# Design review: a nanobody against a TIGR02444 family protein

Target sequence: MNLLNGDDFWLFACDLYSKGDMQTRLLDYQNQQGKNVNLCLLLYYLDSLNLAISQAQLNELEQSIREFDQQVLKPLRATRAYLKANQTEIADYAVIRKELLSAELKLEKQQQQMLVEKMNTLTLEPNSRATNVMLYVGEL

Starting nanobody: EVQLVESGGGLVQPGRSLTLSCAASGFFDGFAWMGWYRQAPGKQRELVAAIYMGGLKYADSVKGRFTISRDNAKNSIYLQMNSLRPEDTALYYCAAMIHFGVSMYWGQGTQVTVSS

Computed backbone of the complex, before any changes:
């Protein structure tokens, strides 16, 4: 099996997210189940490559990004949300928001790269009917 | 809080050129992805061109004819469409995503009609 490329994953993720019903579904997974959107996107990407992941391999993927998600991305998003809610009290809010969003975007790309690197250490089984997201989000 | 406004559509003859523009207004700073989609009557919306951090993407049907570009100072993207063909006739939408985990923004669309 060929190694996955982080730029190809990023491009796939952007394209998938731009499709109307997929965006709604991904946001529902995040907002209602607390699921990581980048991991959901990777699992859809593996489906598109006809590769199946096991539950143990999914657990390894989740673990590979847990600390980064908890220590970097979640706090950054919470900070951005607070500033937006209190924007009238923040001098230069528009400039600050722009800088935070730019940093957040780069860090989201970093998280996707971390997932690809972990994924490339795994040996997946070919499966033309893979529905990998169901392992992660299956029971609501 | 964000609006995308497309312009530059119209009726043109085959072989001619058009430039589409899309400007973002409101508190729209930075985005993971911005792009152009098109939808012909009776067909699904399809990606035409996208610009994102680290790259560009074009649909195979428009490679070498269309060029996407970005002006960060104006929060705008452009689509230069050369050598237009009748099959390029569609409603062209601008789309933008700030980052994953929030909704995409879509414009209202601008019509491009390529006909003799």

The site on this TIGR02444 family protein is helical. Target Trp10, Leu11, Cys14, Tyr17 and Leu105 offer a largely nonpolar surface, with charged target residues such as Arg80, Glu104 and Glu108 nearby. All three nanobody binding loops, CDR1 to CDR3, reach the site.

Every structure and outcome here is computed rather than measured. Numbering is sequential along each chain, and residues belong to the binder unless marked as the target's.

## Isoleucine in place of Phe28, serine in place of His99

According to the prediction, the Ile28/Ser99 candidate binds better than the starting design. Position 28 in CDR1 makes no lasting contact with either side chain. In CDR3, His99 hydrogen-bonds to target Arg80 and Glu104, whereas serine only grazes the site. These contacts do not explain the gain. Both substitutions carry forward.

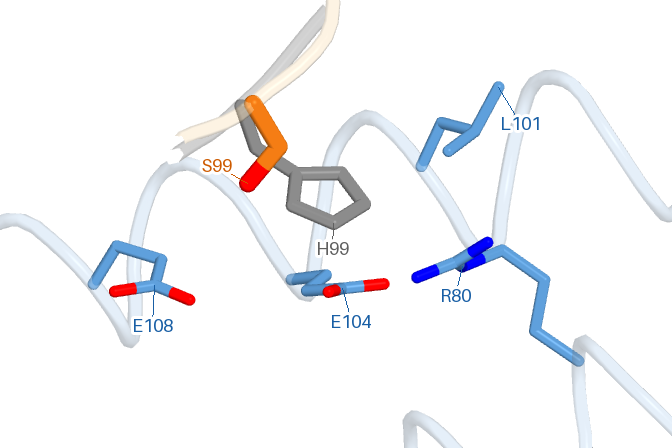
Serine (orange) in place of His99 (gray), with target Arg80, Glu104 and Glu108 in blue. Each close-up shows one of several predicted models, with close polar atoms joined by dashes; some don't hold up in repeat predictions, and the text doesn't count them.

## Proline in place of Ile98

Against the running best, the Pro98 candidate's predicted binding is better. Ile98 rests against target Leu101, which proline only brushes, and contacts elsewhere with target Trp10, Leu11 and Gln23 disappear. Proline restricts the backbone, so the benefit may lie in the shape of CDR3. It is kept.

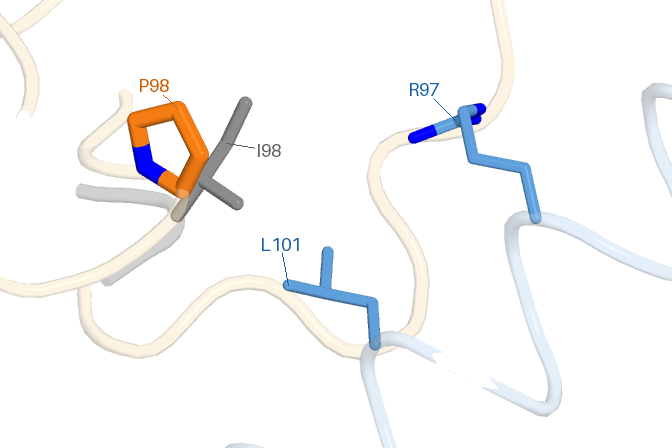
Proline in place of Ile98, beside target Arg97 and Leu101.

## Leucine in place of Phe27, serine in place of Pro98

Leu27 with Ser98 is a probable impairment. Phe27 lies against target Ala94, while leucine only skims target Lys98. Serine regains contact with target Leu101 but presumably loosens the loop. Either change could be responsible, and neither is kept.

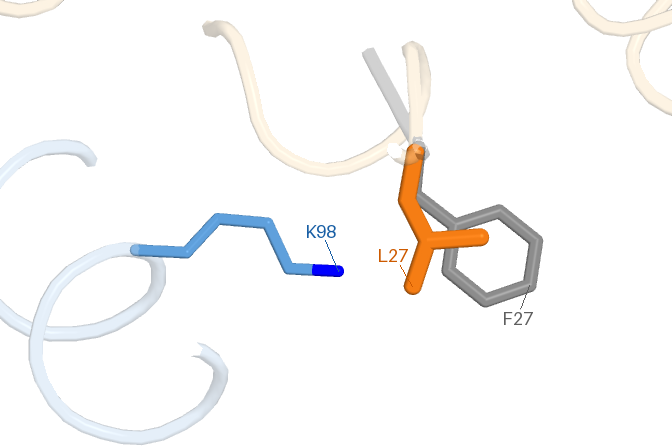
Leucine in place of Phe27 near target Lys98, with the old binder laid onto the new pose.

## Glutamate in place of Phe27, methionine in place of Val102

With Glu27 and Met102, the binder is expected to bind about as before. Glutamate trades contact with target Ala94 for a salt bridge to target Lys98. Methionine keeps the backbone hydrogen bond to target Tyr17 and reaches target Arg80. Packing lost elsewhere may offset these gains. The running best stands.

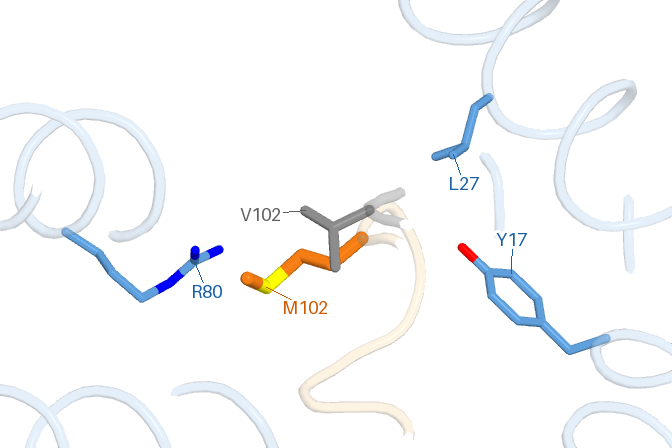
Methionine in place of Val102, with target Tyr17, Leu27 and Arg80.

## Leucine in place of Phe27, asparagine in place of Phe100

The Leu27/Asn100 candidate is predicted to bind far worse than the running best and is dropped. It cannot be placed reliably, so its contacts are unknown. Phe100 sits among target Trp10, Ala13, Cys14, Tyr17 and Leu41, a hydrophobic setting likely to suit a polar amide poorly, though Leu27 may share the blame.

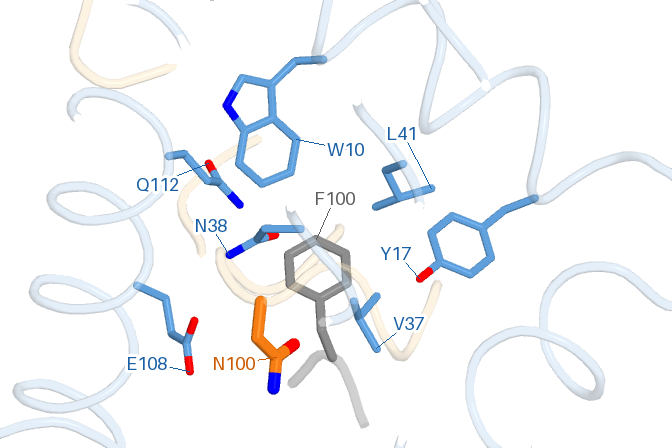
Asparagine in place of Phe100, with target Trp10, Tyr17 and Leu41.

## Leucine in place of Asp29, tyrosine in place of Trp33

Compared with the running best, computed binding for Leu29/Tyr33 is far worse. Leucine forfeits Asp29's salt bridge to target Lys98. Trp33 spans target Leu11, Cys14, Asp15 and Ser18, of which the smaller tyrosine reaches only Cys14 and Ser18. Both CDR1 substitutions are discarded.

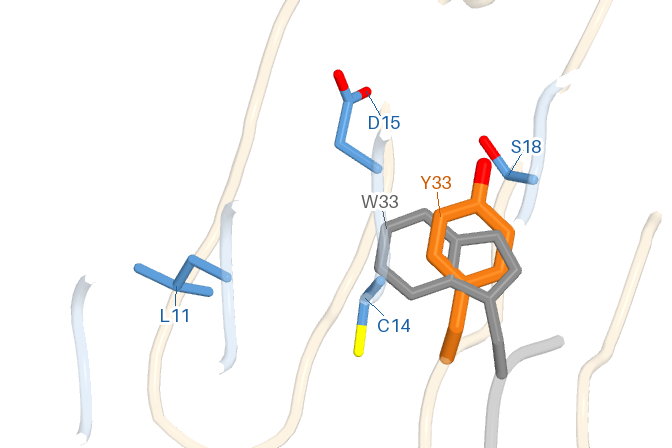
Tyrosine in place of Trp33, with target Leu11, Cys14, Asp15 and Ser18.

## Tyrosine in place of Trp33

Tyr33 alone is a probable impairment and is not kept. It retains only target Cys14, suggesting that this helix face needs tryptophan's broad ring. The loss is milder than with Leu29 added, so replacing Asp29 probably carries its own cost.

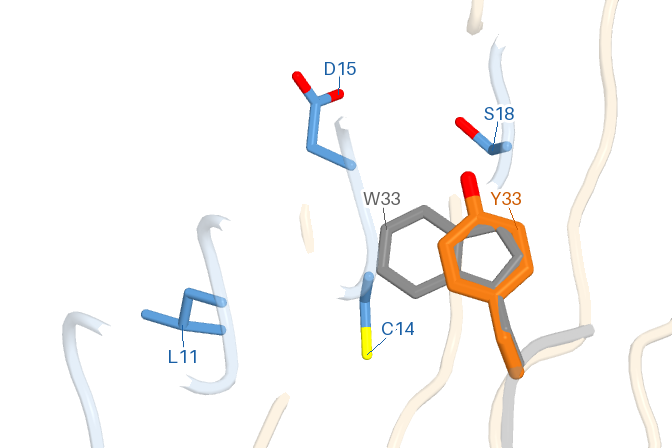
Tyrosine in place of Trp33, beside target Leu11, Cys14, Asp15 and Ser18.

## Phenylalanine in place of Met53, glutamine in place of Met97

With Phe53 and Gln97, the binder is modelled to bind more loosely. In CDR2, phenylalanine still meets target Trp10 and Lys109 but loses target Leu105 and the backbone hydrogen bond to target Trp10. The more polar Gln97 keeps target Tyr17 but loses target Cys14. Either loss could matter, and both methionines stay.

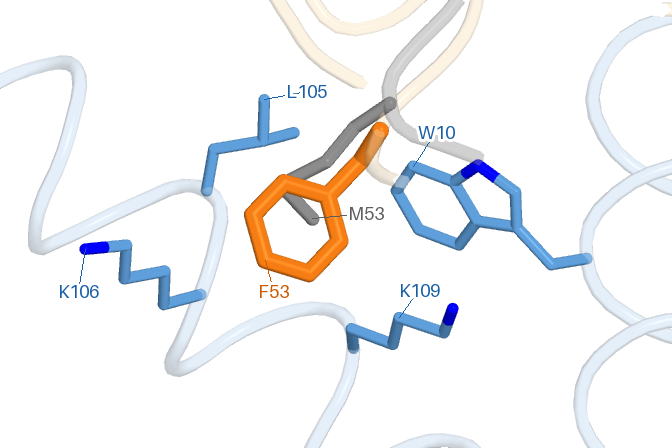
Phenylalanine in place of Met53, with target Trp10, Leu105 and Lys109.

## Glycine in place of Ser103

The prediction has the Gly103 candidate binding better than the running best. Both residues merely graze target Tyr17, Gln23 and Leu27. Nearby, Ser99 gains a hydrogen bond to target Glu104, and a backbone bond to target Tyr17 moves from Gly101 to Phe100, while Tyr37 loses its bond to target Ser18. Glycine may let CDR3 settle differently, and it carries forward.

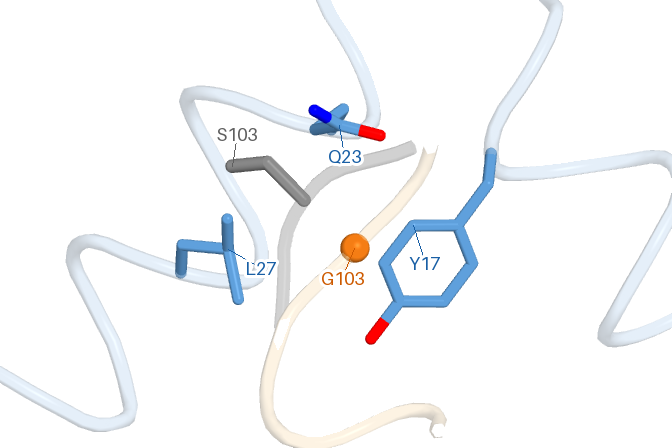
Glycine in place of Ser103 near target Tyr17, Gln23 and Leu27, with the old binder laid onto the new pose.

## Alanine in place of Ser99, proline in place of Gly103

Set against the running best, the Ala99/Pro103 candidate's predicted binding is far worse. Alanine lacks serine's hydroxyl and loses the hydrogen bond to target Glu104. Proline leans on target Leu27 but may forbid a backbone shape that glycine allows. The effects cannot be separated, and both substitutions are dropped.

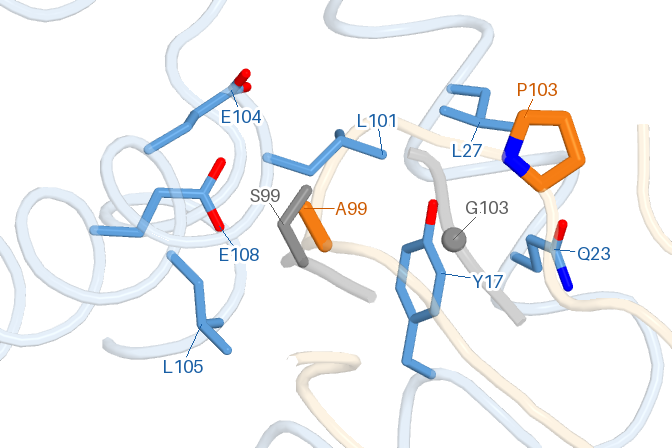
Alanine in place of Ser99 and proline in place of Gly103, with target Leu27, Glu104 and Glu108.

## Leucine in place of Gly55, glutamine in place of Gly101

Leu55 with Gln101 is a large predicted improvement. Gly55 has no stable contact, whereas leucine reaches target Asp7. Gly101 bonds through its backbone to target Gln30 and Glu108, while glutamine hydrogen-bonds to target Gln30 and lies against target Arg77. Both side chains plausibly fill unused space, and they carry forward together.

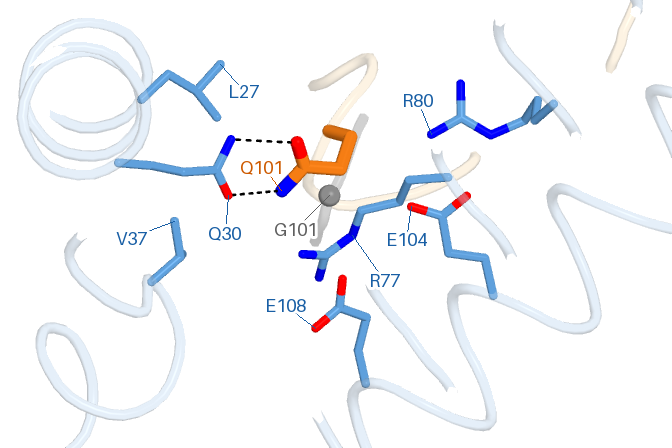
Glutamine in place of Gly101, with target Gln30, Arg77 and Glu108.

## Isoleucine in place of Met97, leucine in place of Phe100

With Ile97 and Leu100, the binder is predicted to bind more tightly. Isoleucine preserves the packing against target Cys14 and Tyr17. Leucine gives up target Trp10, Cys14 and Leu41 but keeps target Tyr17 and Glu108, adding a backbone hydrogen bond to the latter. Framework Tyr37 gains a bond to target Asp15. The pair may seat the loop better, and both are kept.

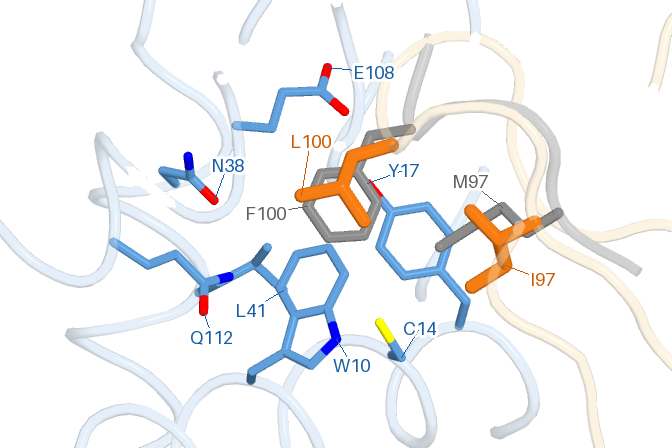
Leucine in place of Phe100 and isoleucine in place of Met97, with target Cys14, Tyr17 and Glu108.

## Glutamine in place of Tyr52, arginine in place of Ser99

According to the prediction, Gln52/Arg99 binds far worse than the running best. No dependable structure of the complex emerges. Glutamine may fail to replace Tyr52's ring against target Trp10, Leu105 and Lys109, or arginine may be too bulky beside target Glu104 despite its complementary charge. Neither is kept.

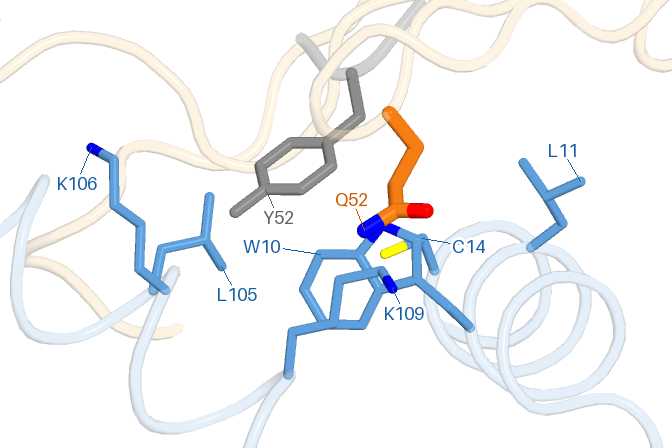
Glutamine in place of Tyr52 near target Trp10, Leu105 and Lys109, with the candidate laid onto the earlier pose.

## Glutamate in place of Gly26, methionine in place of Ile97

Relative to the running best, modelled binding for Glu26/Met97 is far worse. Gly26 hardly meets the target. Glutamate forms a salt bridge to target Arg97, but neighbouring Phe27 loses target Tyr93, Ala94 and Arg97. Methionine touches the same residues as isoleucine, which points toward a disturbed CDR1 without proving it. Both are discarded.

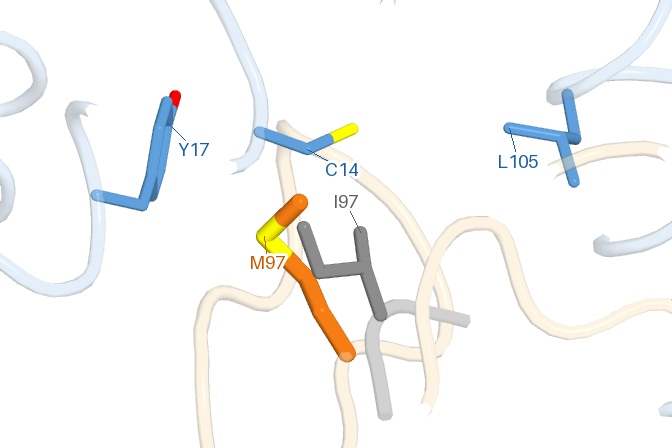
Methionine in place of Ile97, with target Cys14, Tyr17 and Leu105.

## Valine in place of Tyr52

Val52 is a probable impairment. It keeps target Trp10 but loses target Leu105 and Lys109. Met53 picks up target Leu105, apparently without making up for the reach of the aromatic ring. Tyr52 stays.

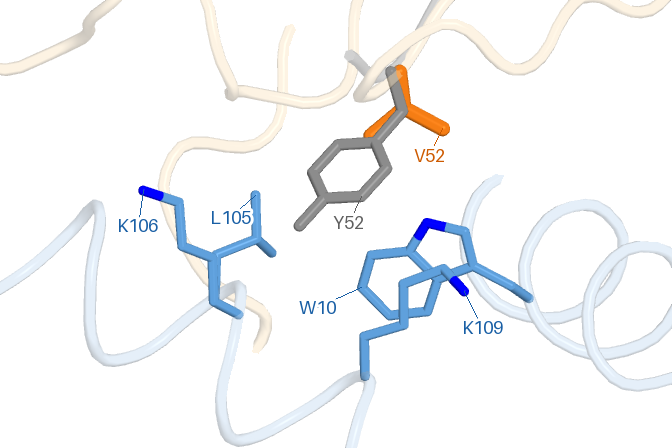
Valine in place of Tyr52, with target Trp10, Leu105 and Lys109.

## Leucine in place of Tyr52, glutamine in place of Leu100

With Leu52 and Gln100, the binder is expected to bind far more loosely. Its placement is too uncertain to assign contacts. The pair removes the ring beside target Trp10 and makes the side chain beside target Tyr17 polar, and either could hurt. The running best stands.

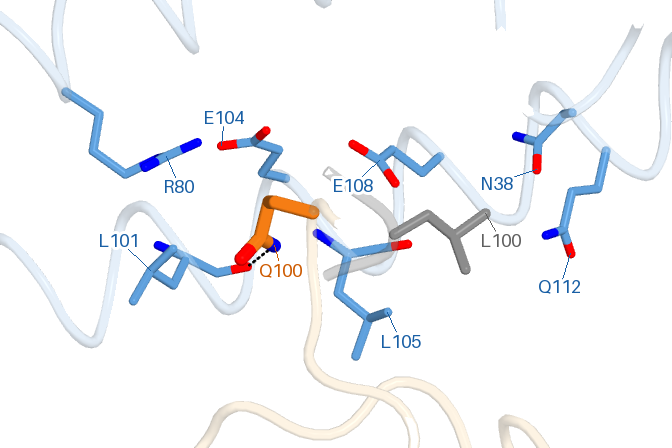
Glutamine in place of Leu100, with target Asn38, Glu104 and Glu108.

## The resulting design

The overall best is the candidate that adds Ile97 and Leu100 to Ile28, Leu55, Pro98, Ser99, Gln101 and Gly103. It is predicted to bind far better than the start, with a confidently modelled interface.

Final sequence: EVQLVESGGGLVQPGRSLTLSCAASGFIDGFAWMGWYRQAPGKQRELVAAIYMGLLKYADSVKGRFTISRDNAKNSIYLQMNSLRPEDTALYYCAAIPSLQVGMYWGQGTQVTVSS

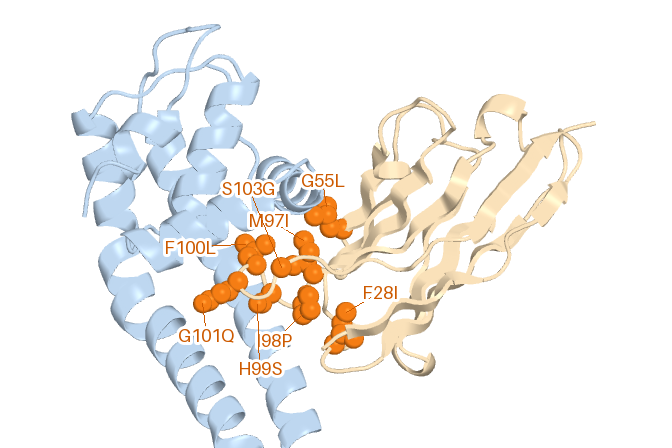
The final complex, with the target pale blue, the binder pale orange and the changed side chains as orange spheres.

## What this target wants from a binder

The predictions favor large aromatics at two positions: Trp33 against target Cys14, and Tyr52 across target Trp10, Leu105 and Lys109. In CDR3 they favor Pro98 and Gly103, probably for loop shape. Single substitutions support all four.

The remaining preferences rest on paired substitutions and are less certain. They include hydrophobic Ile97 and Leu100 around target Tyr17, small polar Ser99 at target Glu104, the longer amide of Gln101 at target Arg77, and Leu55 over target Asp7 and Leu11. They also include keeping Asp29 and the ring of Phe27 against target Tyr93, Ala94 and Arg97.

The predictions disfavor smaller side chains at 33 and 52 and, more tentatively, polar amides at 97 or 100 and bulk at 99. A new salt bridge deserves caution too: neither candidate that gains one while losing other packing improves predicted binding.